The target is the bacterial Stage V sporulation protein S.

Target sequence: MEKVLKVSSKSNPASVAGAIAGIIHERGNTEIQVIGAGALNQAIKAIAIARGFVAPSGINLVFIPAFRDVKVNNESRTAIKLIINSRKRR

Starting nanobody, numbered sequentially along its chain: QLQLVESGGGLVQAGGSLRLSCTASGSFSRRGWFRQGPGKEREFVAVIITKTGYTYYVDSVKGRFTISRDNAKNTLYLQMNSLKSEDTAVYYCAAAGAYSVDPEYWGKGTRVTVSS

Folding the sequences together gives this model.
């Protein structure tokens, strides 16, 4: 089962950041799915906040964007996935 | 219907302390506090991850507020020290599942007023 954080233009960035931080501490990686510019803005803000949340644990977050086709109400839509990984601090 | 019930709000002088409580009727992956000040949008304050116990705070409250829990009582706490006038707000407890990016459940709120 894929475990993906679905972020919308109405999502609270700090709340999303809490979800990211929790998953990163437990599993080391996660993915965010967004459709549209507003959702992307909230997701990027959330990643920035999450970097602050996990920094005291010695974790640095990076992400890679990728296109993905998804089904929304049985229609194919193009989403952006942000593939988030943890790295050692330099 | 799940219920989150806050208590512990009140009037306190700047520099003082207050402890908020939130009892819940269910189990959640994340529990946290939000607040809404006069004329402002609701903002994140703190969260605790149930499985790991890690806590996260908005920068403006770090070092002053401590989120904690009592699993036996299914109760979430927010210890607020060194209170400032800008901490005046209605405080809401909230809960979410592991992959829910937004809180799914909210309490009715408890008012905190910090006087100078």
């Amino acid at each position: 089962m894929e475990k993906v954080l679905k972020v919308s233009s109405k999502s609270n960035p700090a709340s999303v950041a809490g979800a990211i931080a929790g998953i990163i501490h437990e599993r080391g990686n996660t993915e965010i799915q967004v459709i549209g510019a507003g959702a992307l803005n909230q997701a990027i803000k959330a990643i920035a906040i999450a970097r602050g949340f996990v920094a005291p644990s010695g974790i640095n977050l990076v992400f890679i964007p990728a296109f993905r086709d998804v089904k929304v109400n049985n229609e194919s839509r193009t989403a952006i996935k942000l593939i988030i990984n943890s790295r050692k601090r330099r | 219907q799940l219920q989150l019930v806050e208590s512990g709000g009140g009037l306190v002088q700047a520099g003082g302390s207050l402890r908020l409580s939130c009892t819940a009727s269910g189990s959640f992956s994340r529990r946290g506090w939000f607040r809404q000040g006069p004329g402002k949008e609701r903002e994140f304050v703190a969260v605790i991850i149930t499985k790991t116990g890690y806590t996260y705070y908005v920068d403006s409250v770090k070092g002053r507020f401590t989120i904690s829990r009592d699993n036996a009582k299914n109760t979430l706490y927010l210890q607020m020290n060194s209170l400032k006038s800008e901490d005046t707000a209605v405080y809401y407890c909230a809960a979410a599942g592991a992959y829910s990016v937004d809180p799914e459940y909210w309490g009715k709120g408890t008012r905190v007023t910090v006087s100078s």

All structures and effects on binding here are a prediction model's presumably reasonable guesses, and none has been measured.

## Round 1: Proline at 99

What does Tyr99→Pro do in the binder's CDR3 loop?

Predicted binding is weaker, so the starting design remains the running best. Tyr99 rests against the target's Lys3, Leu5 and Ile23 and hydrogen bonds to its Arg27. With proline, the binder has no reliable placement. A likely reason is that proline supplies neither the broad aromatic ring nor the hydroxyl.

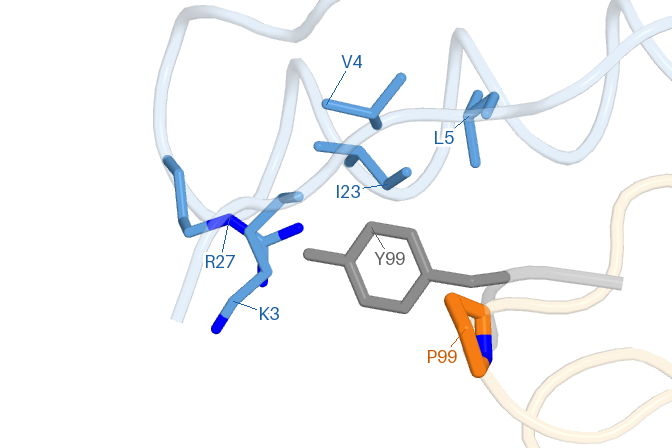
Binder Tyr99→Pro, with the old side chain in gray, the new one in orange, and target residues including Lys3, Leu5, Ile23 and Arg27 in blue. Only one of the repeated predictions is pictured each time, with dashes for its possible hydrogen bonds; the description keeps to bonds found in a majority of the models.

## Round 2: Histidine at 56

How does the binder fare with Tyr56→His, at the far edge of CDR2?

It ranks worse, and tyrosine stays. Tyr56 lies against the target's helical residues Ala21 and Phe53 and hydrogen bonds to its His25. The variant's pose is uncertain, so its contacts cannot be read. Histidine is also aromatic, but its smaller, more polar ring may cover this largely nonpolar patch less well.

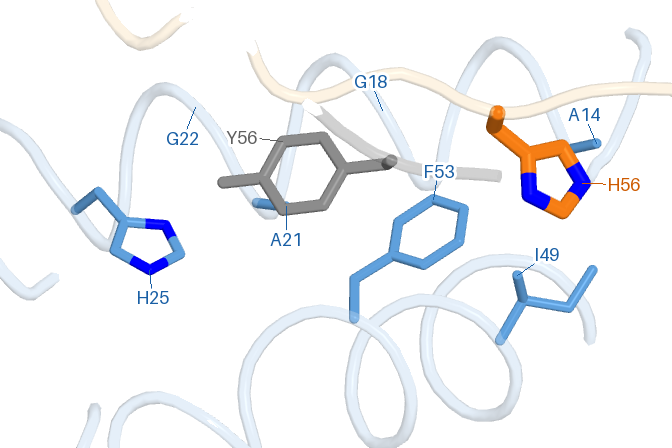
Binder Tyr56→His among target residues including Ala21, His25 and Phe53.

## Round 3: Serine at 56

What about Tyr56→Ser at the same binder position?

This swap is predicted to destabilize the complex and is dropped. No trustworthy pose emerges. Serine keeps a hydroxyl but holds it close to the backbone, probably too far from the target's His25, and it has no ring to lay against Ala21 and Phe53.

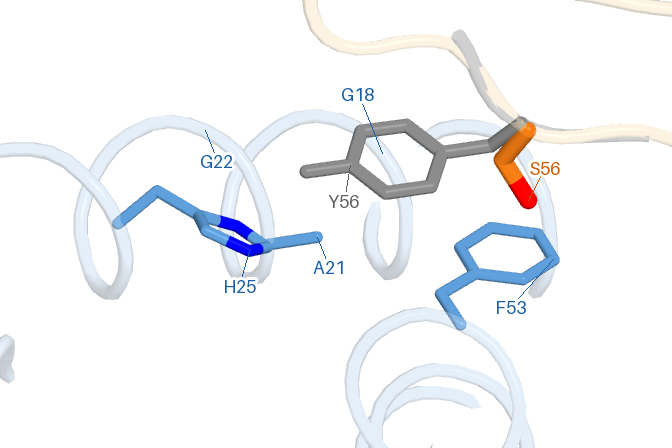
Binder Tyr56→Ser, laid onto the earlier design's pose, with target Ala21, His25 and Phe53.

## Round 4: Asparagine at 56

Where does Tyr56→Asn leave the binder?

It ranks worse than the running best. Asparagine's amide can donate and accept hydrogen bonds, so in principle it could partner the target's His25, but the prediction settles on no clear arrangement. A short polar group presumably cannot replace tyrosine's packing against the target's Ala21 and Phe53.

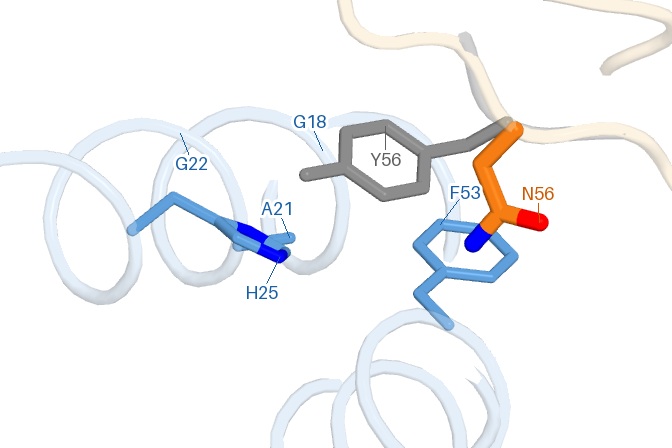
Binder Tyr56→Asn, overlaid on the earlier design's pose, beside target Ala21, His25 and Phe53.

## Round 5: Phenylalanine at 99

What follows from Tyr99→Phe in the binder?

Weaker predicted binding follows, and Tyr99 is retained. Phenylalanine keeps the ring that meets the target's Lys3, Leu5 and Ile23 and lacks only the hydroxyl that bonds to its Arg27. That points to a role for the hydroxyl, although the variant's placement is too doubtful to show which contacts survive.

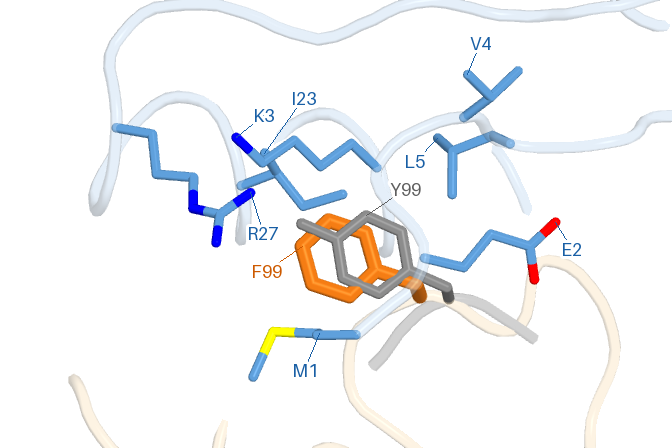
Binder Tyr99→Phe with target Met1 through Leu5, Ile23 and Arg27.

## Round 6: Valine at 99

How does the binder respond to Tyr99→Val?

The design ranks worse and is set aside. It cannot be positioned on the target with confidence. Valine is nonpolar, which might suit the target's Leu5 and Ile23, but it is short and cannot hydrogen bond to Arg27 through its side chain. Like proline and phenylalanine, it lacks tyrosine's combination of reach and a polar tip.

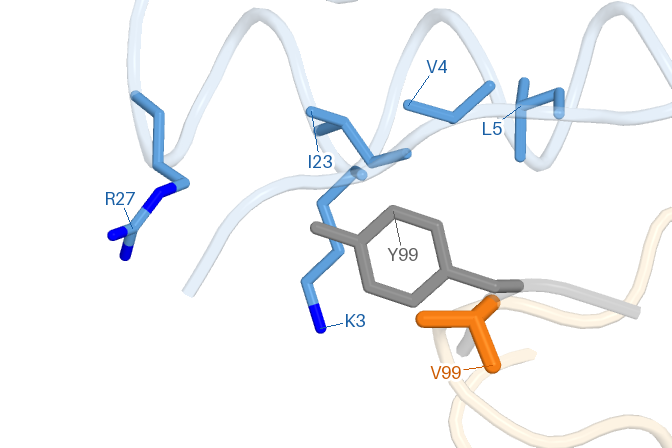
Binder Tyr99→Val near target Lys3, Leu5, Ile23 and Arg27.

## Round 7: Phenylalanine at 30

What is the effect of Arg30→Phe in the binder's CDR1?

The complex is predicted to be less stable, so arginine stays. Arg30 leans on Ala19 in a target helix. A nonpolar ring might seem a natural partner for alanine, yet the variant finds no dependable pose. Perhaps the rigid ring fits less easily than arginine's flexible chain.

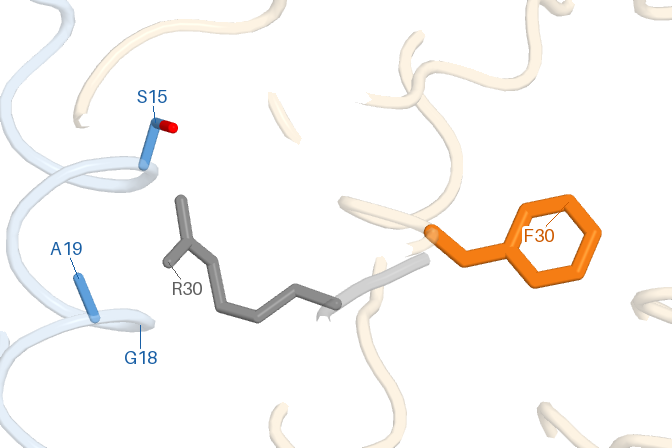
Binder Arg30→Phe, placed on the earlier design's pose, with target Ser15, Gly18 and Ala19.

## Round 8: Threonine at 56

Does Tyr56→Thr change the binder's standing?

Yes, predicted binding weakens, and the swap is discarded. Threonine offers a hydroxyl and a methyl group, but probably cannot span the target's Ala21, His25 and Phe53 as tyrosine does. Its pose is unresolved. Together with histidine, serine and asparagine, it suggests that hydrogen bonding ability is not enough here without a large ring.

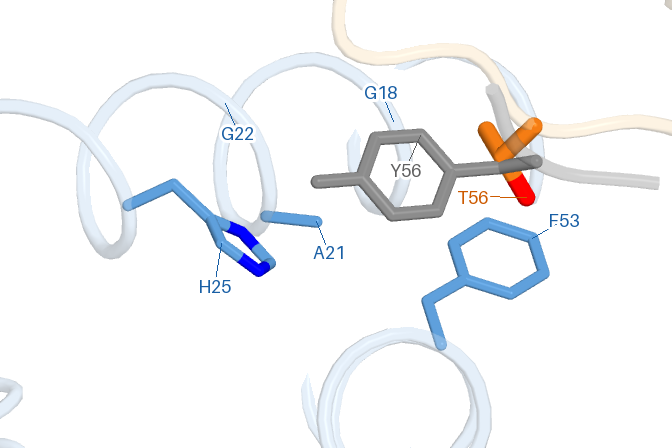
Binder Tyr56→Thr alongside target Ala21, His25 and Phe53.

## Round 9: Isoleucine at 30

What happens when the binder takes Arg30→Ile?

It ranks worse, leaving the starting design as the running best. Isoleucine could in principle take over arginine's contact with the target's Ala19, but no credible pose shows it doing so. As with phenylalanine, a nonpolar replacement seems to miss something, possibly arginine's length or charge.

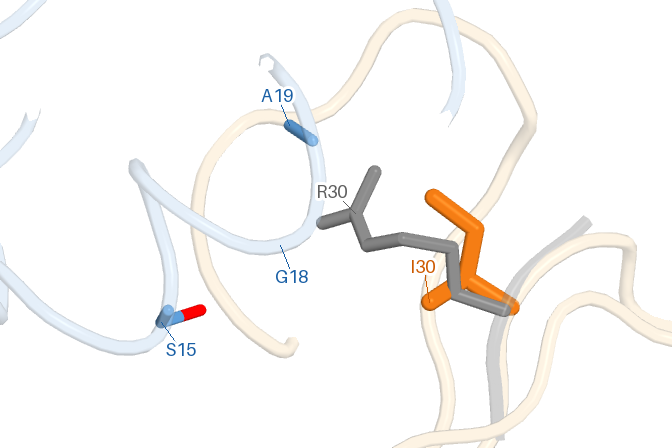
Binder Arg30→Ile, superimposed on the earlier design's pose, near target Ser15, Gly18 and Ala19.

## Round 10: Tryptophan at 54

How does Tyr54→Trp play out in the binder's CDR2?

Predicted binding is essentially unchanged, and the swap is not carried forward. Tyr54 sits against the target's His25. Tryptophan keeps that contact and also reaches the target's Ser57. The added touch on a small polar residue apparently counts for little, so a wider footprint need not raise a design's rank.

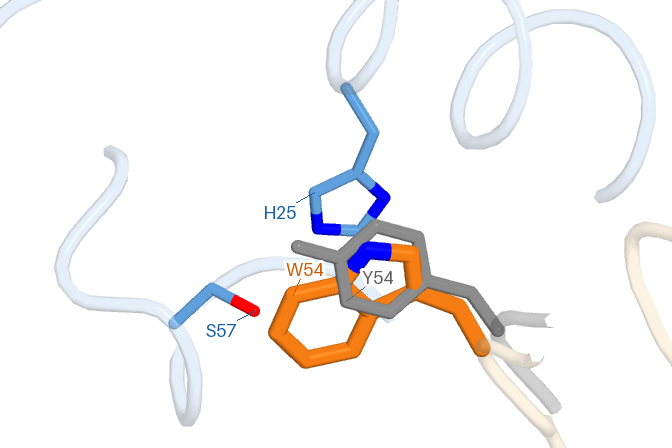
Binder Tyr54→Trp with target His25 and Ser57.

## Round 11: Asparagine at 103

What does Pro103→Asn do in the binder's CDR3?

It is predicted to destabilize the complex, and proline stays. Pro103 only grazes the target's Ser15, and the variant's placement is unclear, so the contacts do not explain the result. One possibility is that proline's restricted backbone helps hold the neighboring loop residues in position.

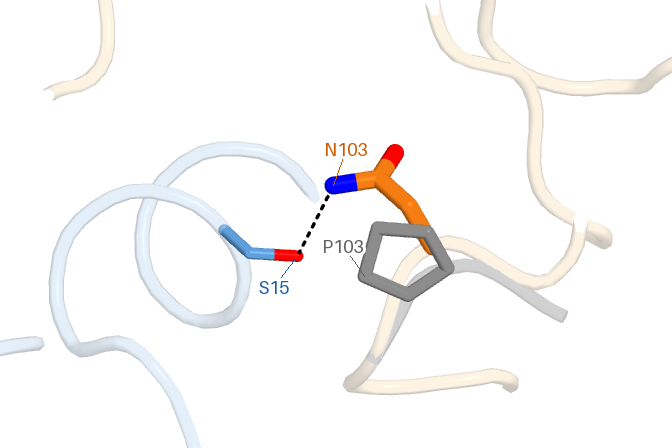
Binder Pro103→Asn beside target Ser15.

## Round 12: Arginine at 54

Where does Tyr54→Arg put the binder?

Predicted binding is far stronger, and this design becomes the running best. Tyrosine simply rests on the target's His25, whereas arginine both lies against it and hydrogen bonds to it. A flexible chain ending in hydrogen bond donors may suit this histidine better than the rings of tyrosine or tryptophan do. The added positive charge could also contribute to so large a gain.

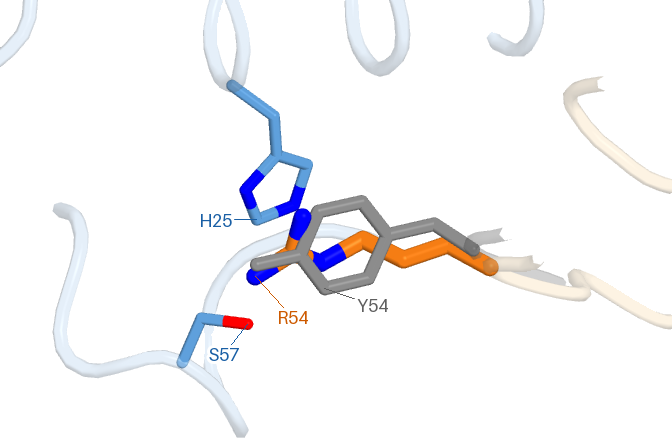
Binder Tyr54→Arg near target His25 and Ser57.

## Round 13: Tryptophan at 49

With Arg54 in place, what comes of Ile49→Trp in the binder's CDR2?

The design ranks better and takes over as the running best. Isoleucine touches only the target's Gly22. Tryptophan spreads across Ala19, Gly22 and Ile23 and hydrogen bonds to the backbone of Gly18. Glycine and alanine leave this helix face open, which plausibly lets a broad ring lie close and its NH reach the main chain.

Other contacts shift too. Binder Tyr56 gains hydrogen bonds to the target backbone at Ala21 and Gly22, and binder Phe44 trades the target's Phe53 for Ser15. The hydrogen bonds from binder Tyr99 to target Arg27 and from the binder's Val101 backbone to target Ser15 are lost, a cost the gains seem to outweigh.

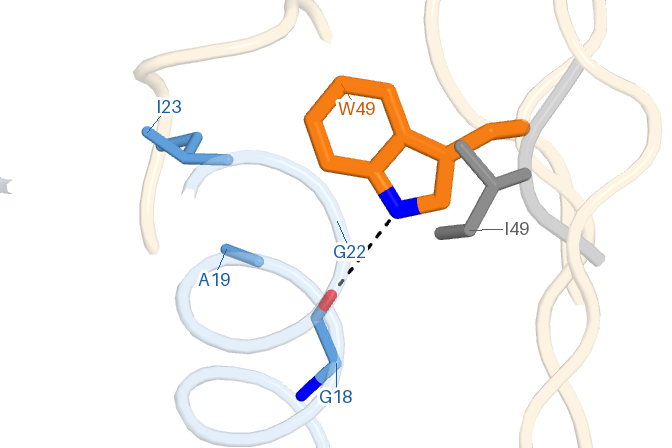
Binder Ile49→Trp with target Gly18, Ala19, Gly22 and Ile23.

## Round 14: Threonine at 30

How does Arg30→Thr affect the binder now carrying Trp49 and Arg54?

Predicted binding is much weaker, so Arg30 is kept. Arginine still rests on the target's Ala19 in the running best, while the threonine variant has no convincing pose. A small polar residue thus seems no more able to stand in for arginine than the nonpolar ones.

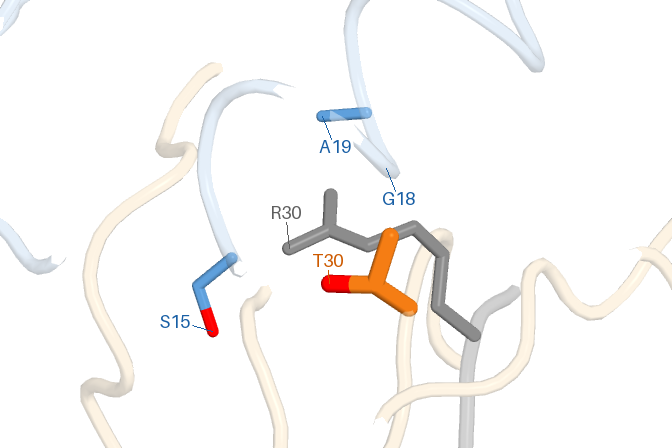
Binder Arg30→Thr beside target Ser15, Gly18 and Ala19.

## Round 15: Proline at 101

What is the result of Val101→Pro in the binder's CDR3?

The swap is predicted to stabilize the complex and joins the running best. Valine lies along the target's loop residues Leu5, Lys6 and Val7. Proline keeps Lys6 and Val7, gives up Leu5 and restores the backbone hydrogen bond to the target's Ser15.

Nearby, binder Tyr99 also leaves Leu5 but regains its bond to target Arg27, and binder Asp102 adds one to the backbone of target Asn12. Proline may stiffen CDR3 in a shape that lines up these polar partners.

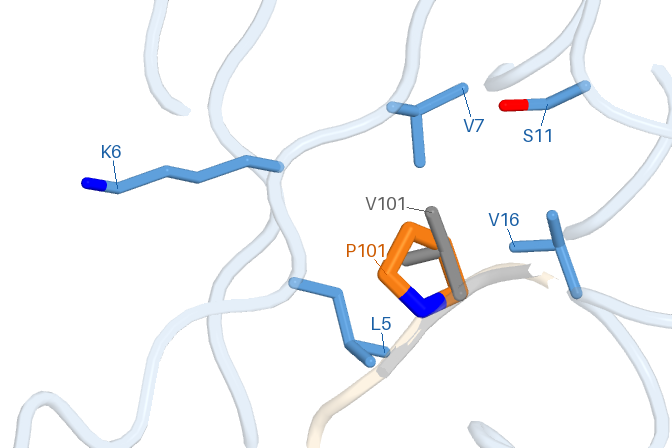
Binder Val101→Pro among target Leu5, Lys6, Val7, Ser11 and Val16.

## Round 16: Leucine at 30

What does the binder make of Arg30→Leu?

It ranks far worse, and the running best stands. Arginine's contact with the target's Ala19 gives way to a pose too uncertain to interpret. That modest contact does not explain why phenylalanine, isoleucine, threonine and leucine all fall short. Arginine's charge, or a role in shaping the binder's own loops, may be involved.

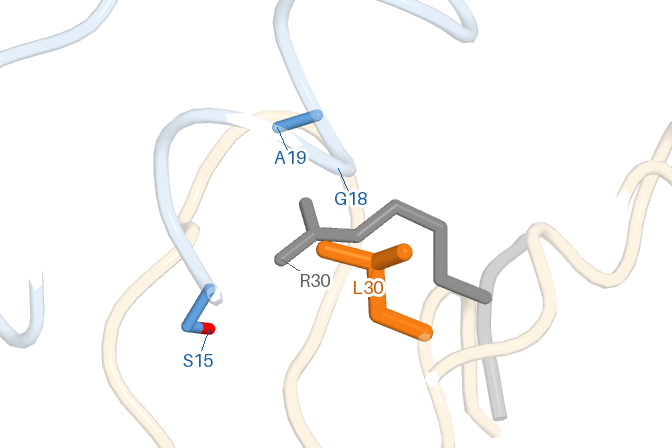
Binder Arg30→Leu with target Ser15, Gly18 and Ala19.

## Round 17: Leucine at 101

How does the binder fare with Pro101→Leu?

Predicted binding is weaker, so proline remains. Leucine reaches the target's nonpolar Leu5, Val16 and Ile32, but gives up Lys6, Val7 and the backbone hydrogen bond to Ser15. Binder Tyr99 loses target Ile23 and Arg27, and binder Asp102 loses its bond to target Asn12, while binder Tyr56 picks up target Gly18. The new hydrophobic packing appears not to repay the disturbance along CDR3.

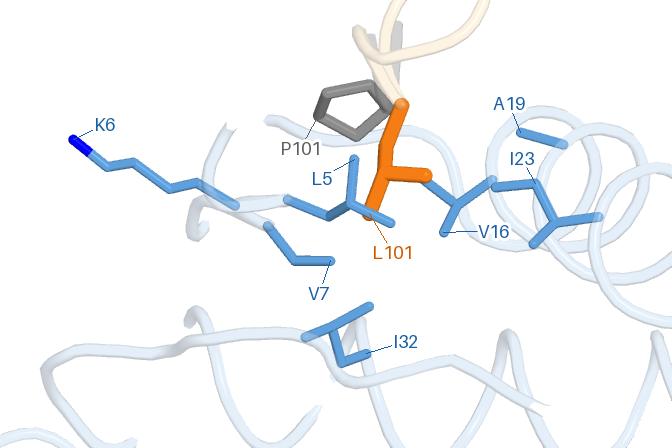
Binder Pro101→Leu among target residues including Leu5, Lys6, Val7, Val16 and Ile32.

## The resulting design

The overall best carries Ile49→Trp, Tyr54→Arg and Val101→Pro. It ranks far better than the start, and its interface is predicted with confidence.

Final sequence: QLQLVESGGGLVQAGGSLRLSCTASGSFSRRGWFRQGPGKEREFVAVIWTKTGRTYYVDSVKGRFTISRDNAKNTLYLQMNSLKSEDTAVYYCAAAGAYSPDPEYWGKGTRVTVSS

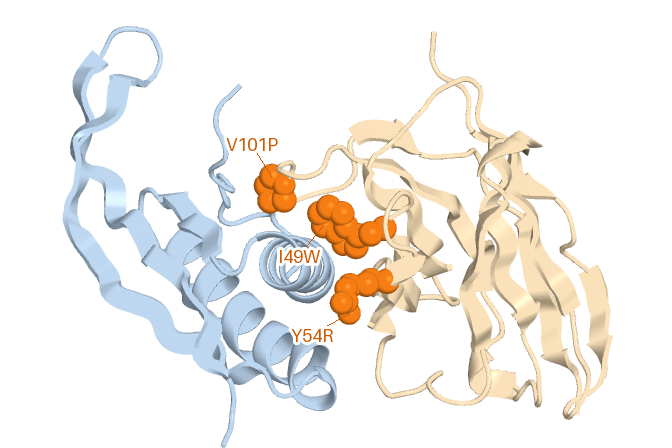
The whole final complex, with the target in pale blue, the binder in pale orange, and the binder's Trp49, Arg54 and Pro101 side chains as orange spheres.

## What this target wants

Along the target helix from Gly18 to His25, the predictions favor large binder side chains that both pack and hydrogen bond. Tryptophan at 49 covers the open face around Gly22, and tyrosine at 56 bridges this helix and the target's Phe53. Arginine is preferred to an aromatic residue at 54, although in the final model it only rests against target His25, so its earlier hydrogen bond may not be the reason. The binder's Phe34 and Phe44 also meet this helix near Ser15, but neither is tested.

In CDR3, the predictions favor tyrosine at 99, hydroxyl included, against the target's Lys3, Ile23 and Arg27. They favor compact, rigid proline at 101, beside the target's Lys6, Val7 and Ser15, with the untested binder Asp102 bonding to target Ser11 and Asn12. The binder's Arg30 and Pro103 are also worth keeping despite their sparse contacts.

The swaps to avoid, by these predictions, are smaller polar residues at 56, nonpolar replacements at 99, shorter uncharged residues at 30, leucine at 101 and asparagine at 103.